Student: The target is avidin from Acipenseroidei: MKNMIIFSTFILLFQVALYNCNAEKCDLKGKWKNELGSNMTISETDKNGYFLGSYLTAVTTHTNVEIKKSPISGVMVHSSQPIFAFHVKWTFSDSITTFTGQCFVDSSGERLETMWLLKATARSSDDNWASTRVGSNVFRRLI
The starting design is a 67-residue minibinder: MSLSLKIAMLAHNVRAMQETGDDDEGFIRNMVHQFKGMDEKTFEEILKDVGATEKTAKLFLKKFRQQ

Here is the predicted structure of the unmutated complex.
């Protein structure tokens, strides 16, 4: 009887611990792939939520596919579904893309839902907005 | 993402592409992907409504059909 009470107490504490461990969390660290096939890797965040990474772009030429690597820098707000912003400094052009988004978890796993702004160098302020593009991407964790 | 936001992004990018003459394939693929699964006639009407020229619409529809 006393051993059954102790055993039931351990089962209950184990169930509470499993429930807390099974609370789904979204983390930016790791490798990601968007719906168009671009890959990125995000570092562990520092104590203030800042992170680094790299963005891989497949650039198709007339004769082959070349992979270009560009640095990422960003920040996230810690939570179970963190919001974040990061920029990519493209190594192959005079342009920057900024991403803003949130990490979500559902039955299909983690995804980063983002909107982005690409800014290319404009020759003058008259061309400024024509050198800007806007879009979105969804990234899923790469196994 | 709402259809209205997709159309707003398309409208800006179409305008920017036409002003610069920059028809980068990657941007066209990204934009048409947002409309994947839409009826082609409906997508063509959206391109017209956002101010795509016949040249621009042809480029977008080509990529739309390839996906």
């Amino acid at each position: 009887m006393k051993n059954m009470i102790i055993f039931s107490t351990f089962i209950l504490l184990f169930q509470v611990a499993l429930y807390n461990c099974n609370a789904e969390k979204c983390d930016l660290k790791g490798k990601w792939k968007n719906e168009l096939g671009s890959n990125m890797t995000i570092s562990e965040t520092d104590k203030n939520g800042y992170f680094l990474g790299s963005y891989l772009t497949a650039v198709t030429t007339h004769t082959n596919v070349e992979i270009k690597k560009s640095p990422i820098s960003g920040v996230m707000v810690h939570s179970s579904q963190p919001i974040f912003a990061f920029h990519v400094k493209w190594t192959f052009s005079d342009s920057i893309t900024t991403f803003t988004g949130q990490c979500f978890v559902d039955s299909s796993g983690e995804r980063l839902e983002t909107m982005w702004l690409l800014k290319a160098t404009a020759r003058s302020s008259d061309d400024n907005w024509a050198s800007t593009r806007v879009g979105s991407n969804v990234f899923r964790r790469l196994i | 993402m709402s259809l209205s936001l997709k159309i707003a992004m398309l409208a800006h990018n179409v305008r920017a592409m036409q002003e610069t003459g920059d028809d980068d394939e990657g941007f066209i693929r990204n934009m048409v992907h947002q409309f994947k699964g839409m009826d082609e006639k409906t997508f063509e009407e959206i391109l017209k409504d956002v101010g795509a020229t016949e040249k621009t619409a042809k480029l977008f529809l080509k990529k739309f059909r390839q996906q």
Where do they meet?

Tutor: Binder helix 1 lies along avidin's strand from T132 to G135, reaching its M115 and its helical W129 and A130. Helix 2 meets avidin's W116, L118, R133 and S136, plus its loop residues E35 and L36. All structures and binding effects here are computed, not measured. I mark target residues as avidin's; the others are the binder's.

Student: What happens to binding with M9F and Q34N?

Tutor: It probably stays level. In helix 1, F9 keeps methionine's contacts with avidin's V134 and G135 and reaches avidin's M115, which L5 leaves. In helix 2, the shorter N34 loses the hydrogen bond to avidin's S136. The starting sequence remains our working design.

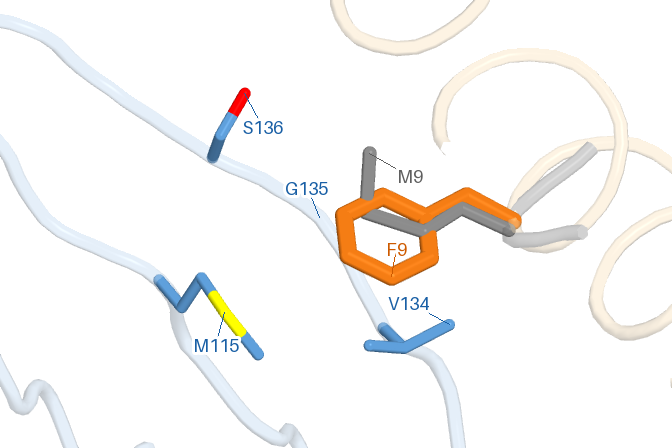
M9F beside avidin's M115, V134 and G135, with the old side chain gray, the new one orange and target residues blue. Here and below, any dashes link polar atoms that lie close in one sampled model; only those that persist from model to model count as bonds in the text.

Student: What is the expected effect of M9Y with M31Y?

Tutor: Essentially none. Y9 packs where methionine does. In helix 2, M31 only grazes the target, whereas Y31 hydrogen-bonds to avidin's R133. However, F27 loses avidin's W116 and R133, so gains and losses may cancel. Neither mutation is kept.

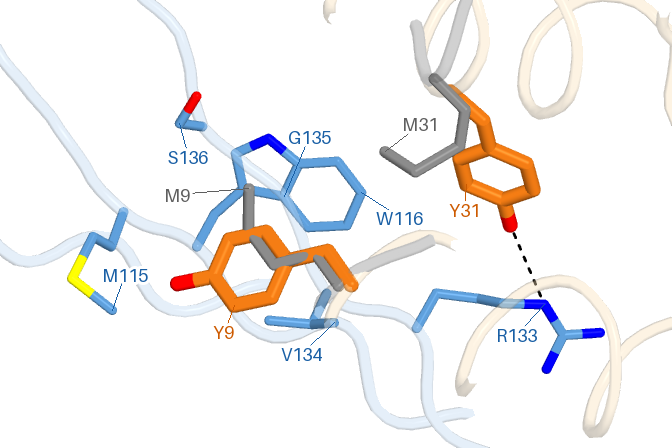
M9Y and M31Y near avidin's R133, V134 and G135.

Student: True or false: the L5F, N30Q variant binds less tightly than the working design.

Tutor: False; predicted binding is roughly equal. Q30 in helix 2 stays against avidin's L36 and adds a hydrogen bond to its N137, but position 5 in helix 1 loses avidin's M115. The working design stands.

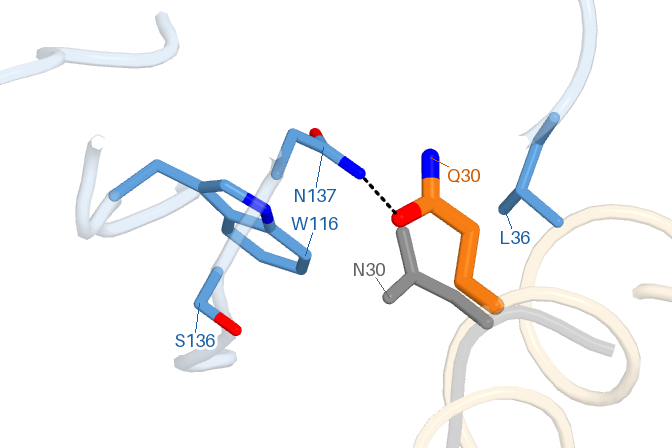
N30Q near avidin's L36 and N137.

Student: What happens when the binder carries M9W and R29Y?

Tutor: Binding probably deteriorates sharply. W9 adds contacts with avidin's M115 and S136, and Y29 in helix 2 rests on avidin's L36, which arginine only brushes. Yet L5 and F27 each lose packing. The bulky rings may displace neighbors, though neither can be blamed alone.

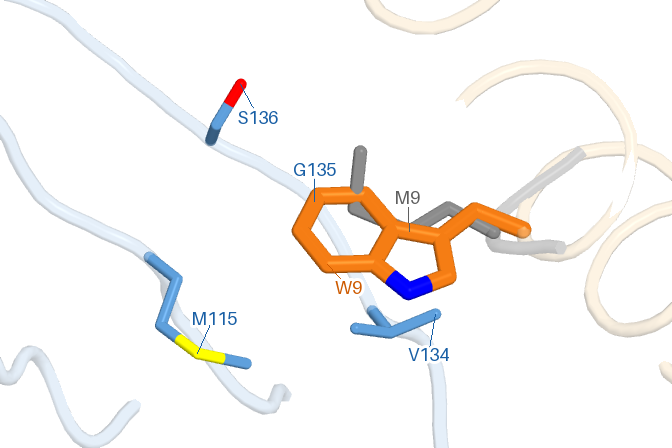
M9W beside avidin's M115, V134, G135 and S136.

Student: What should I expect from T20I with N30P?

Tutor: Diminished binding is expected. I20 in helix 1 still touches avidin's A130 but lacks threonine's hydroxyl, and the hydrogen bond to avidin's R133 goes, although D22 gains a salt bridge there. P30 keeps avidin's L36, but proline may strain helix 2.

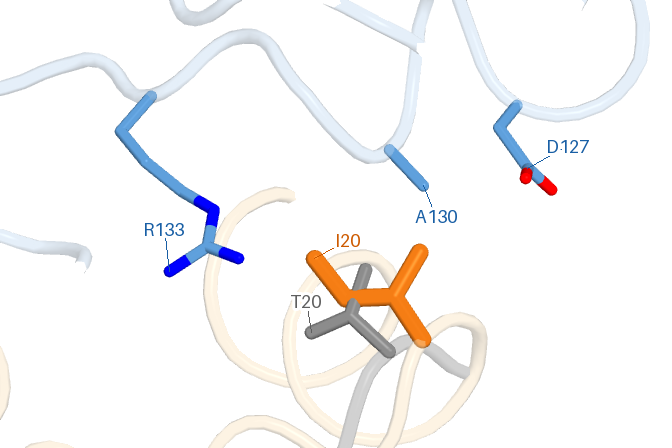
T20I near avidin's A130 and R133.

Student: True or false: N13I with M17E weakens binding.

Tutor: True, and the predicted loss is large. In the working design, N13 in helix 1 hydrogen-bonds to the backbone of avidin's V134, while M17 skims avidin's R133. The variant cannot be placed reliably, so its contacts are unknown, but an isoleucine side chain cannot make that bond.

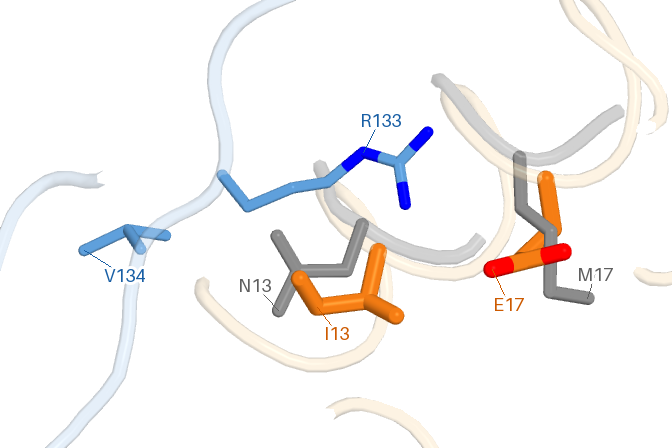
N13I and M17E laid onto the earlier design's pose, near avidin's R133 and V134.

Student: How does binding respond to N13T and Q34M?

Tutor: It probably deteriorates. T13 loses the backbone bond to avidin's V134 and the packing against its R133, while M34 loses the bond to its S136. Threonine is polar but may be too short to replace asparagine.

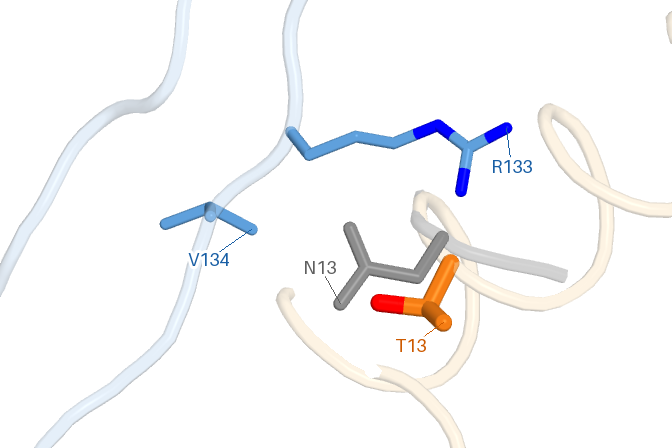
N13T beside avidin's R133 and V134.

Student: What is the expected effect of R29Q and Q34D?

Tutor: No real change, so neither is kept. Position 29 remains at the fringe of avidin's L36, and D34 gives up the hydrogen bond to avidin's S136, suggesting that this bond is dispensable.

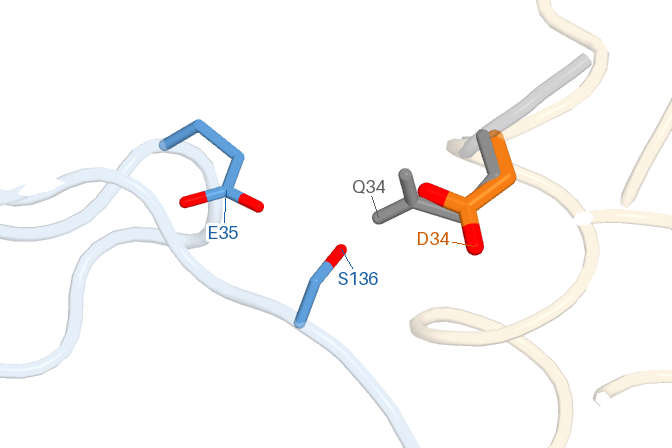
Q34D near avidin's E35 and S136.

Student: True or false: the H12F, E19R variant binds less tightly.

Tutor: False; it is predicted to bind more tightly and becomes the working design. Both mutations sit in helix 1. H12 touches avidin's W129 and bonds to the backbone of its T132; F12 instead packs against its T132 and V134. R19 keeps avidin's A130 and adds a salt bridge to its D127, which glutamate would tend to repel. M17 and D22 also engage avidin's R133. Nonpolar packing, charge pairing or both could explain the gain.

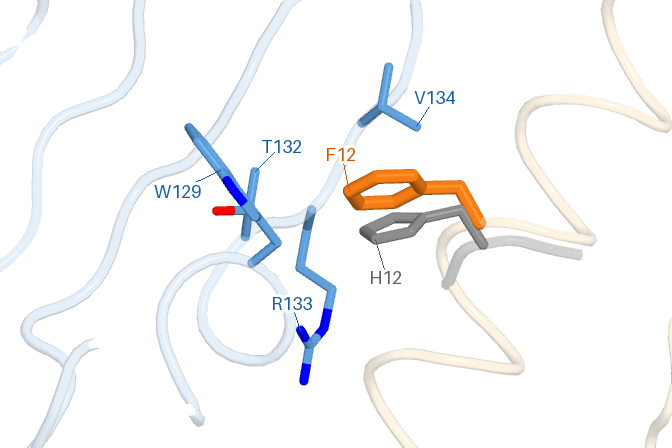
H12F among avidin's W129, T132 and V134.

Student: What happens with M9Q and M17Q on that background?

Tutor: Binding probably deteriorates. Q9 keeps its packing and bonds to avidin's S136, which Q34 releases, while Q17 largely withdraws from avidin's R133. Nonpolar methionine may suit one or both sites better than an amide.

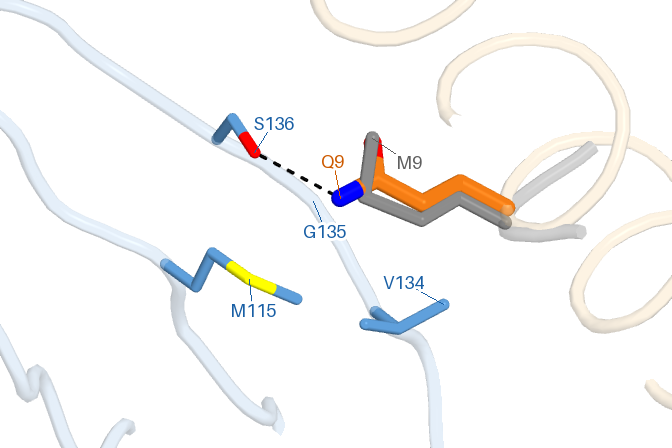
M9Q beside avidin's V134, G135 and S136.

Student: What is expected of A16V with Q34A?

Tutor: Greatly diminished binding. V16 in helix 1 keeps avidin's A130 and adds its R133, which M17 loses. A34 cannot bond to avidin's S136. Since other variants shed that bond harmlessly, crowding at position 16 seems the likelier cause.

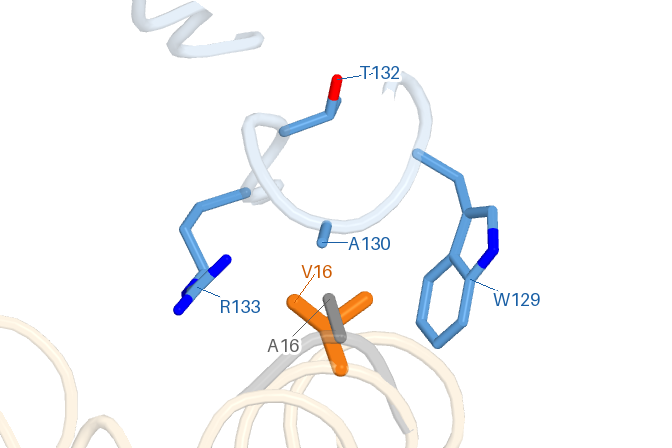
A16V near avidin's A130 and R133.

Student: True or false: D22G with M31L loosens binding.

Tutor: True, according to the prediction. Glycine removes the salt bridge from the binder's loop to avidin's R133 and may make that loop floppier. L31, like methionine, has only glancing contact with avidin's V134.

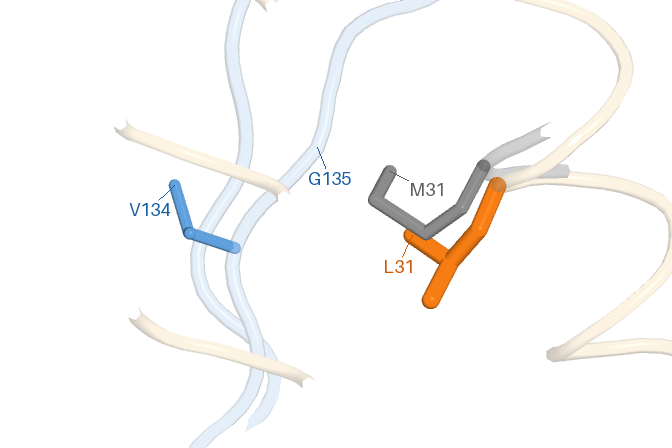
M31L near avidin's V134 and G135.

Student: What happens to binding with L5M and A16I?

Tutor: It probably deteriorates severely. L5 normally rests on avidin's M115 and A16 on its A130, but no dependable arrangement emerges for this variant. Crowding at position 16 would fit the valine result, though no contacts confirm it.

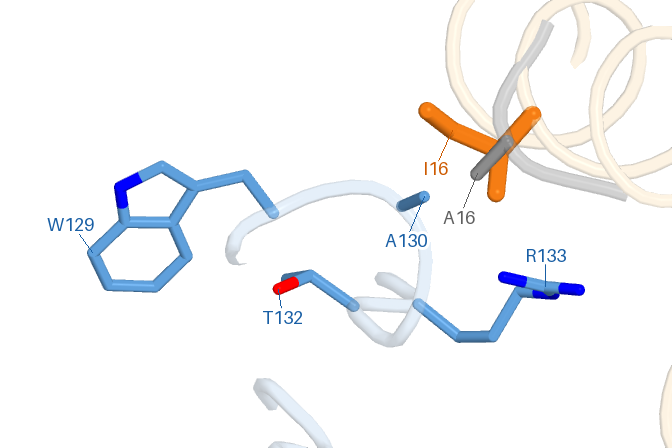
A16I with avidin's W129, A130 and R133.

Student: What is the expected effect of N13D and D22E?

Tutor: Much weaker binding. D13 retains the backbone bond to avidin's V134, while the longer E22 loses the salt bridge to its R133. The contacts hardly explain so large a drop; partly burying a charge at position 13 may contribute.

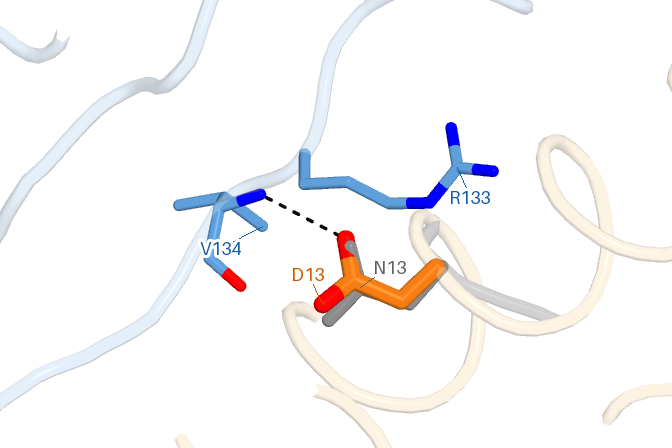
N13D beside avidin's R133 and V134.

Student: True or false: the T20Y, H33E variant binds less tightly.

Tutor: True, by a wide predicted margin. Y20 spreads onto avidin's R123 and S131 and bonds to its R133 through backbone, while D22 loses its salt bridge. E33 in helix 2 keeps histidine's contacts with avidin's E35 and L36, bringing like charges together. Bulk or repulsion could be responsible.

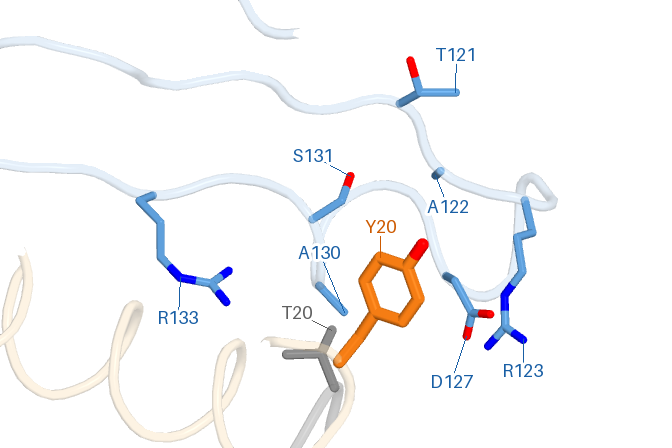
T20Y among avidin's R123, A130, S131 and R133.

Student: How does binding change with M9K and F12W?

Tutor: It probably falls steeply. K9 adds a bond to avidin's S136 but puts a charge against its nonpolar V134. W12 reaches avidin's W129 and bonds to the backbone of its T132, while M17 and D22 lose its R133. The buried charge or the larger ring may outweigh the new bonds.

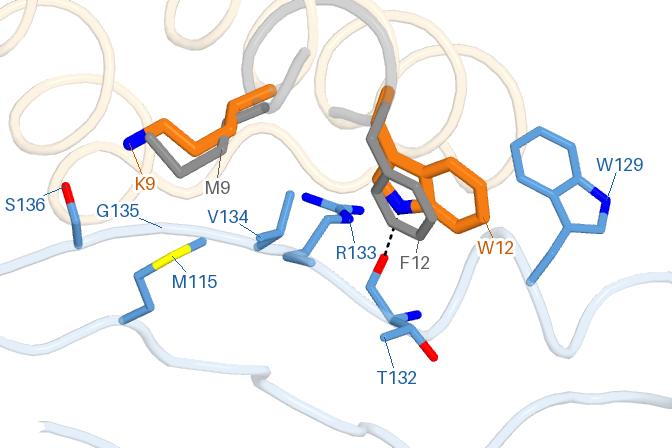
F12W and M9K near avidin's W129, T132, V134 and S136.

Student: What should I expect from F27I with K63A?

Tutor: Greatly enhanced binding is expected, and this becomes the working design. I27 in helix 2 keeps avidin's W116 and R133 but leaves its L118. D24 gains a salt bridge to avidin's R133, M9 extends to its M115 and S136, and Q34 loses its original bond. The smaller side chain may let the binder settle better. Position 63 in helix 4 has no lasting target contact either way, but an indirect contribution remains possible.

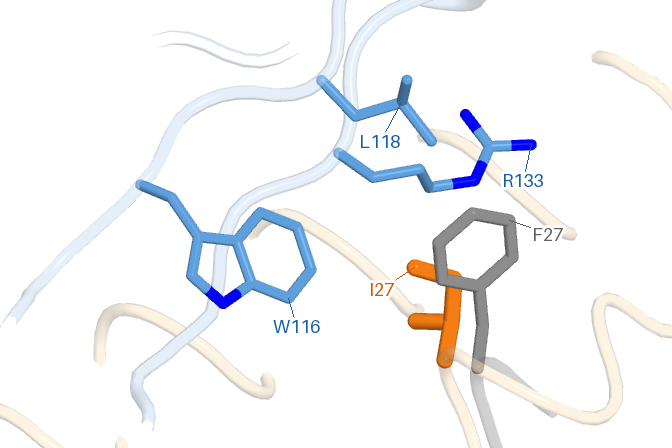
F27I beside avidin's W116, L118 and R133.

Student: Which design comes out best overall?

Tutor: The one carrying H12F, E19R, F27I and K63A, predicted to bind far better than the start: MSLSLKIAMLAFNVRAMQRTGDDDEGIIRNMVHQFKGMDEKTFEEILKDVGATEKTAKLFLKAFRQQ

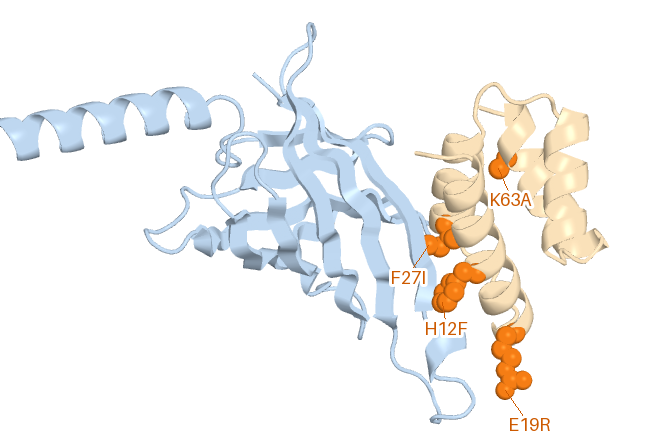
The whole final complex, with avidin pale blue, the binder pale orange and side chains that differ from the start as orange spheres.

Student: So what does this target want from a binder?

Tutor: The mutations come in pairs, so individual preferences are inferences. Along avidin's strand around V134, the predictions favor nonpolar packing from M9 and F12, with neutral N13 bonding to the backbone. Near avidin's A130 they favor small A16 and T20, plus a positive R19 facing avidin's D127. Around avidin's R133 they favor M17, a compact hydrophobic I27 and a loop aspartate, while N30 and H33 cover avidin's L36.

They disfavor variants with larger residues at 16 or 20, replacements for N13, tryptophan at 9 or 12, glutamine or lysine at 9, proline in helix 2, or an acid beside avidin's E35. Extra contacts alone do not ensure better predicted binding, especially when neighboring residues lose theirs.